Mutating a minibinder against a Bacteroidota rhodanese domain

The starting design is a 64-residue helical minibinder that rests its second and third helices against a rhodanese domain-containing protein from Bacteroidota. Every structure and binding outcome here is a computed prediction, not a measurement.

Target sequence: MNHNPSHHSNSPDITAAELHERLKAGEKLSIIDVREPIEFHTHNVGGENIPLGKLTQEPDELPFDEGEEIILICQAGLRSRTAQQILQQNGYTHTRNLKGGLLALRRLGG

Starting binder: SFFPEENLSPEQRELLREIETMMEKLPEEPDIVKAAKQLLKKAKPKNILKTLKLVIKILKDAAN

Co-folded model of the target and the binder:
Amino acid sequence: MNHNPSHHSNSPDITAAELHERLKAGEKLSIIDVREPIEFHTHNVGGENIPLGKLTQEPDELPFDEGEEIILICQAGLRSRTAQQILQQNGYTHTRNLKGGLLALRRLGG
Amino acid sequence: SFFPEENLSPEQRELLREIETMMEKLPEEPDIVKAAKQLLKKAKPKNILKTLKLVIKILKDAAN
Repeated sequence: MNHNPSHHSNSPDITAAELHERLKAGEKLSIIDVREPIEFHTHNVGGENIPLGKLTQEPDELPFDEGEEIILICQAGLRSRTAQQILQQNGYTHTRNLKGGLLALRRLGG
Repeated sequence: SFFPEENLSPEQRELLREIETMMEKLPEEPDIVKAAKQLLKKAKPKNILKTLKLVIKILKDAAN
């Protein structure tokens, strides 16, 4: 995958294919899963579980640097897009939303 | 109402009306509507326009 420059892109979306390859390669990724804890504990791909409602209240108390690539995940990509917009408003300018969410990622693994 | 309308500019009042209309039409996304309401409740006077614009973008993206 040495010719896939999207691994280093500032693109606002990350595809399931890109994320799948980076996870398989063992890359250390800064991930926020914005689903509710029960959803996260049932199945997840790692990262921090920070439910969307918490981000509306405390958007500047994240364990990540503001310039860091932060991958936002939910089940289908809608809640995490909302989270992306909130974080961008609060200075996190390198956020990327998983397009199609964990549903899209599972289709690749499955 | 989230804000006294007498304290809003005409642009802000129009944006708030649009938000209220969109929220009535998006019952299928309760987590996103809840997040939008929380942002509006928390908005300080100096950030009202910025918050209204953010909520509009959130709701428009959710509707599509």

On the binder's second helix, D31 forms a salt bridge with target R79, I32 leans on L78, and A35 meets L52. Binder Q38 hydrogen-bonds to target T56, L39 lies against T56 and I86, and K42 reaches Q57.

On the third helix, binder K50 touches target Q89, L54 spans Q85 and Q89, K57 lies along Q85, and I58 sits against T82 and Q85. Binder D61 contacts target R81 and hydrogen-bonds to Q85.

Each variant mutates the working design, the best one so far, and is compared with it. Mutations always refer to the binder.

1. Should A35->K with K42->R bind worse than the working design? Prediction: yes, far worse. The variant has no reliable placement on the target. Arginine preserves the charge beside target Q57, whereas lysine puts a long, charged chain where a methyl group met target L52. That makes position 35 the likelier culprit, though the pair does not isolate it.

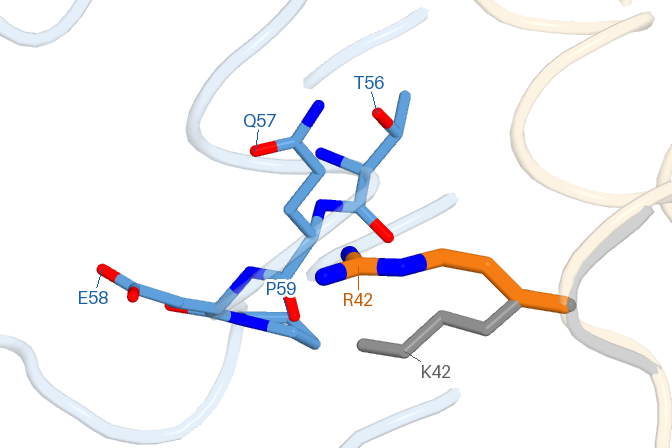
K42->R laid onto the earlier design's pose near target T56, Q57, E58 and P59, with the old side chain gray, the new one orange and target residues blue. Here and below, any dashes link polar atoms that lie close in one sampled model; some don't hold up in repeat predictions, and the text doesn't count them.

2. How does binding shift, if at all, with A35->V and D61->A? Prediction: sharply downward. No convincing complex emerges. Valine adds a branch beside target L52, while alanine removes the side chain that hydrogen-bonded to target Q85. Crowding, the lost bond or both could be responsible.

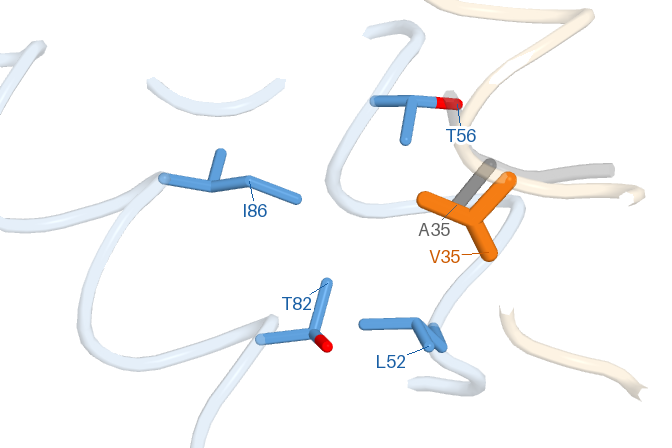
A35->V with target L52, T56, T82 and I86.

3. Does E29->A with A35->I improve or worsen binding? Prediction: it worsens it greatly. The binder's position becomes uncertain. E29, in a loop, only grazed target L78, so suspicion falls on the bulky isoleucine. Its hydrophobic character should suit target L52, which hints that room is the problem.

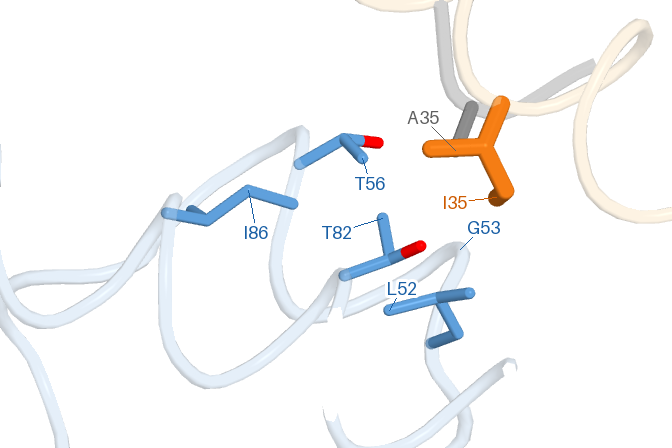
A35->I with target L52, G53, T56, T82 and I86.

4. Does A35->E with I58->M make a stronger binder or a weaker one? Prediction: a much weaker one. Again there is no dependable pose. Glutamate brings charge next to target L52, and methionine reshapes the contact with target T82 and Q85. This variant cannot separate their effects.

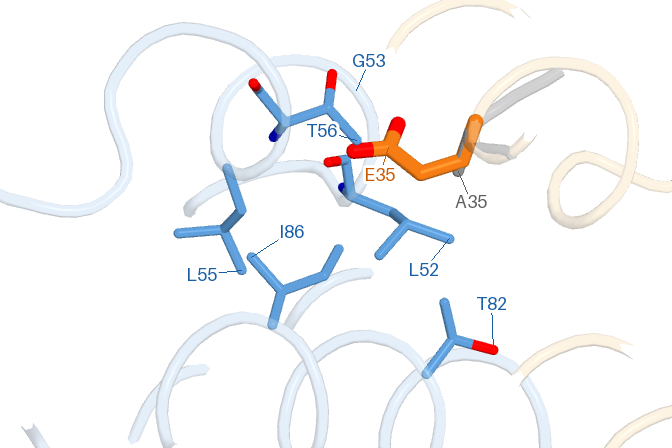
A35->E laid onto the earlier design's pose, with target L52, T56, T82 and I86.

5. Should I58->M alone bind worse than the working design? Prediction: yes, far worse. The binder no longer settles on the target. Methionine is also hydrophobic, but longer and more flexible, so target T82 and Q85 seem to need isoleucine's particular shape. This mutation could account for the previous result without any help from A35->E.

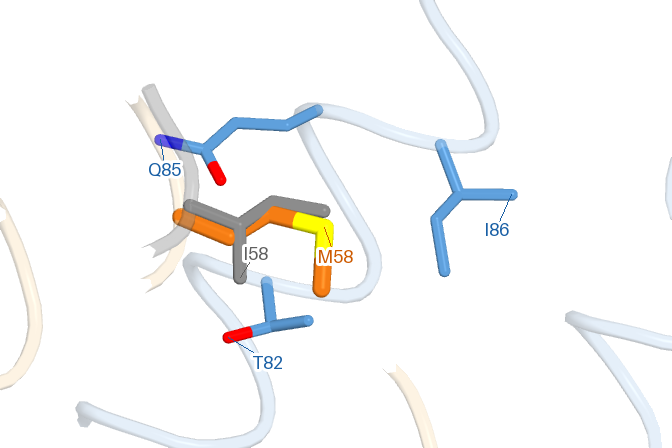
I58->M with target T82, Q85 and I86.

6. Which way, if any, does I32->D move binding? Prediction: steeply downward. No trustworthy pose remains. Isoleucine gave target L78 a hydrophobic partner, which a short, charged aspartate cannot be. The nearby positive charge of target R79 apparently does not compensate.

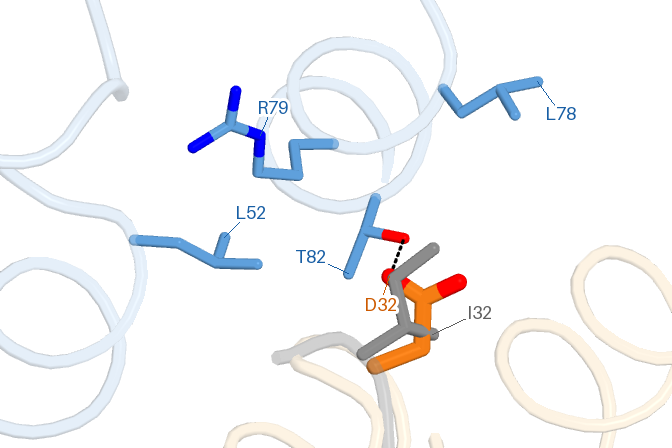
I32->D with target L52, L78, R79 and T82.

7. Does K42->R with D61->T help or hurt binding? Prediction: it helps. R42 still meets target Q57, and T61 keeps both the contact with target R81 and the hydrogen bond to Q85. Unchanged partners do not explain the gain or show which mutation earns it, but that bond evidently needs no negative charge. Arginine's acceptance here also points toward A35->K as the trouble in variant 1. Both mutations join the working design.

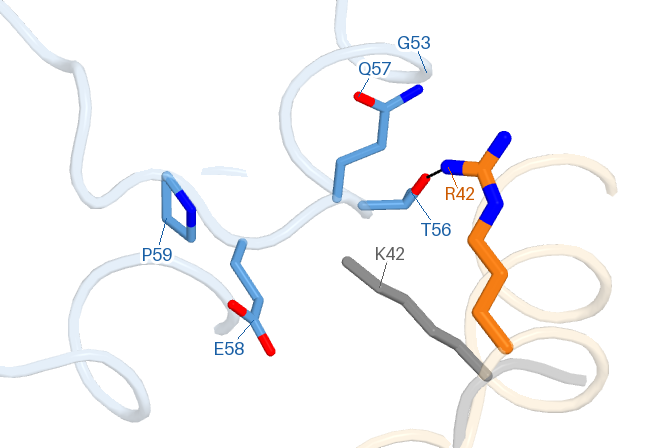
K42->R with target G53, T56, Q57, E58 and P59.

8. Is the Q38->I variant a stronger binder or a weaker one? Prediction: a stronger one. Isoleucine gives up the hydrogen bond to target T56 but lies across G53, T56 and Q57. Binder A35 now also reaches target T56, and I58 reaches I86, although D31 comes close to the like-charged target E39. Broader nonpolar contact seems to be worth more here than the hydrogen bond. The mutation is kept.

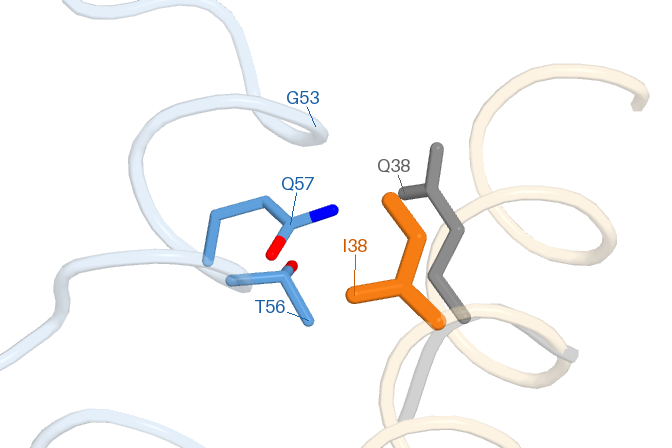
Q38->I with target G53, T56 and Q57.

9. Should K50->A with L54->I bind worse than the working design? Prediction: yes, by a wide margin. Alanine only brushes target Q89, where lysine made solid contact. I54 keeps Q89 but loses target Q85, perhaps because isoleucine branches nearer the backbone than leucine does. Both mutations thin the third helix's hold on these glutamines, and either could be to blame.

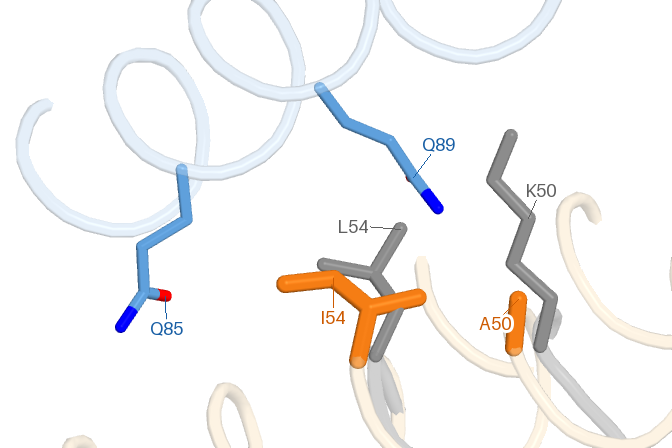
L54->I and K50->A with target Q85 and Q89.

10. How does binding shift, if at all, with D31->H and A35->H? Prediction: far downward. The variant finds no credible pose. H31 gives up the salt bridge to target R79, though it also removes a negative charge near target E36 and E39. H35 brings a ring to where alanine met target L52 and T56. Crowding would fit the other variants at position 35, but remains an inference.

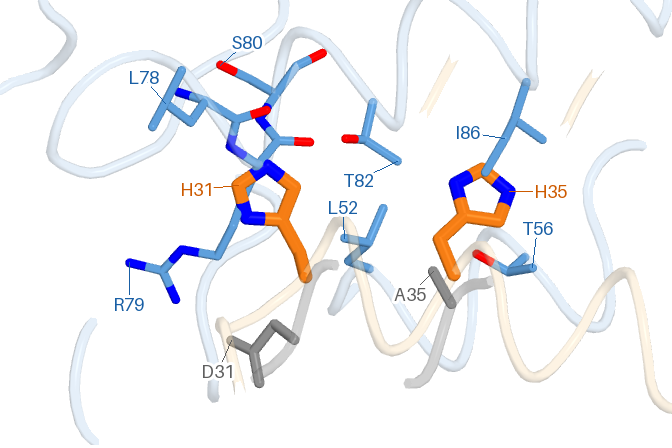
A35->H and D31->H laid onto the earlier design's pose, with target L52, T56, L78, R79, T82 and I86.

11. Does A36->I with K57->N improve or worsen binding? Prediction: it improves it. Position 36 has no lasting contact with the target before or after. Where K57 simply lay against target Q85, N57 makes a hydrogen bond to it involving the backbone, while binder I58 loses its contact with target I86. The new bond is a plausible source of the gain, but I36 could act indirectly through the binder's fold. Both mutations carry forward.

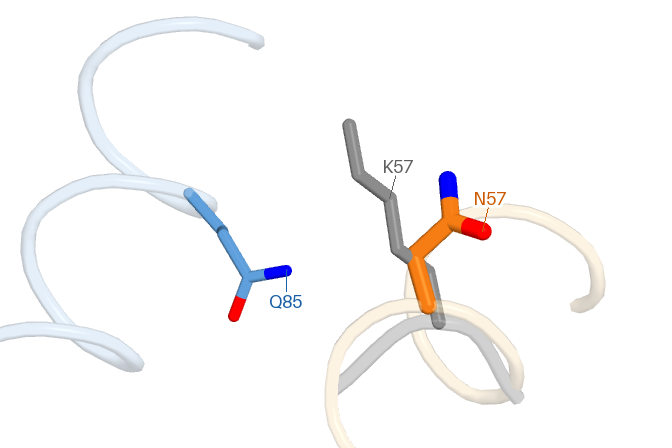
K57->N with target Q85.

12. Does D31->A with V33->I make a stronger binder or a weaker one? Prediction: neither, it binds about equally. A31 still touches target R79, but both the salt bridge and the like-charge encounter with target E36 and E39 are gone, and those changes may cancel. Position 33 stays off the interface. The salt bridge looks dispensable, which casts further suspicion on H35 in variant 10. The working design is unchanged.

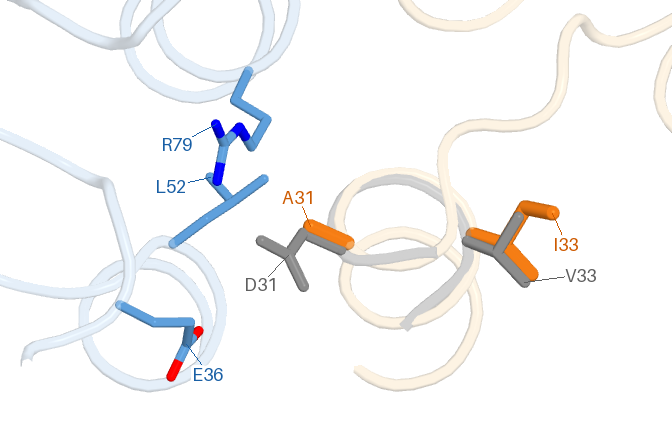
D31->A and V33->I with target E36, L52 and R79.

13. Should I32->K bind worse than the working design? Prediction: yes, far worse. The complex loses its defined arrangement. I32 sat against target L78 and R79, and lysine brings a positive charge to that leucine and arginine. With aspartate also unfavorable, the site seems to want a hydrophobic side chain over either charge.

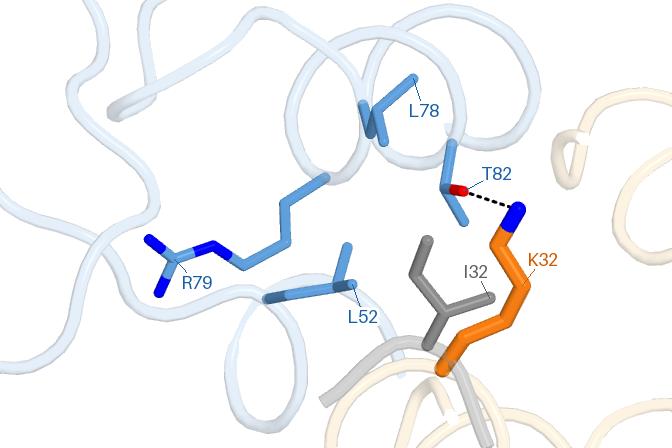
I32->K with target L52, L78, R79 and T82.

14. Which way, if any, does L54->K move binding? Prediction: sharply downward. The binder cannot be placed with any certainty. Target Q85 and Q89 are polar, but their side chains also offer carbon surface, which leucine probably covers better than a flexible, charged lysine can.

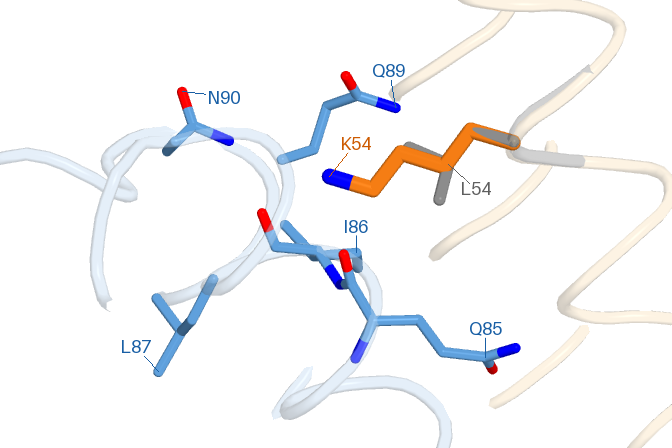
L54->K laid onto the earlier design's pose, with target Q85, I86, Q89 and N90.

15. Does I58->V help or hurt binding? Prediction: it hurts badly. Valine still meets target T82 and Q85, while binder E29 slips away from target L78. These modest changes do not fully explain so large a drop. Valine is one carbon smaller and may underfill the site, which, together with the methionine result, suggests a demanding fit.

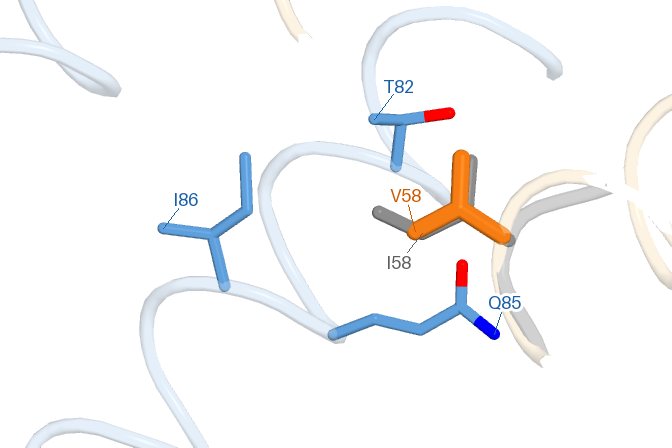
I58->V with target T82, Q85 and I86.

16. Does E11->K with E18->R make a stronger binder or a weaker one? Prediction: neither, the two are about equivalent. Both positions lie on the first helix and have no persistent contact with the target in either form, which probably explains why reversing their charges matters so little. Neither mutation is kept.

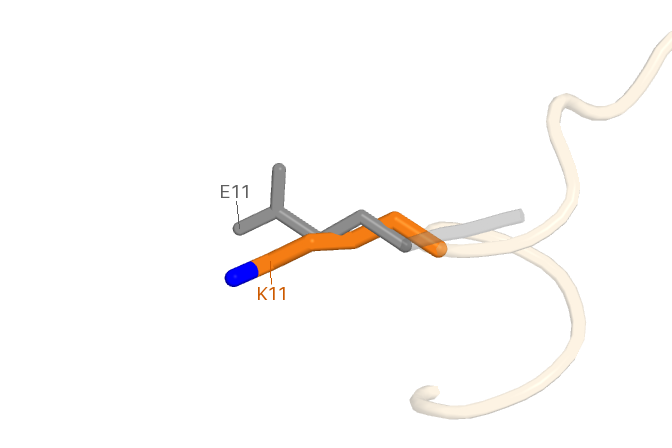
E11->K, with no target residue near enough to be drawn.

The best design overall is variant 11, which carries A36->I, Q38->I, K42->R, K57->N and D61->T. It is predicted to bind far better than the starting design, and its modelled interface is confident.

Final binder: SFFPEENLSPEQRELLREIETMMEKLPEEPDIVKAIKILLKRAKPKNILKTLKLVINILKTAAN

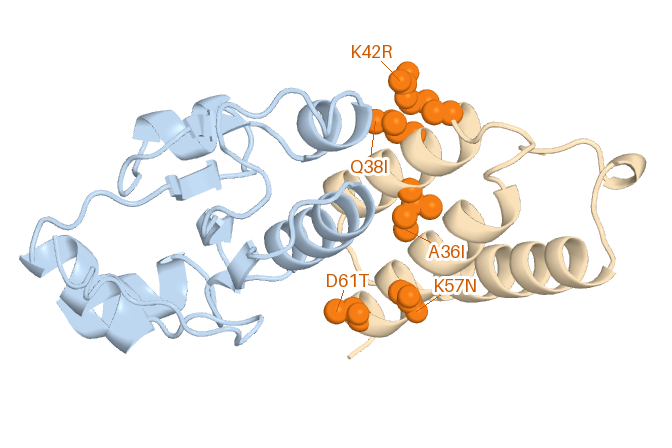
The final complex, with the target pale blue, the binder pale orange and the side chains that differ from the start as orange spheres.

So what does this target want? On the binder's second helix, the predictions favor hydrophobic side chains: I32 against target L78 and R79, I38 across G53, T56 and Q57, and the untested L39 against T56 and I86. They favor a small alanine at binder position 35, facing target L52 and T56, although every larger replacement came with a second mutation. Binder D31 can apparently give up its salt bridge.

On the third helix, they favor I58 against target T82 and Q85, and L54 with K50 along the Q85 and Q89 surface. Small, neutral polar residues at binder positions 57 and 61 supply hydrogen bonds to target Q85, though each arrived as half of a pair.

The predictions argue against charge at binder position 32, lysine at 54, extra bulk at 35, and even the conservative swaps to methionine or valine at 58.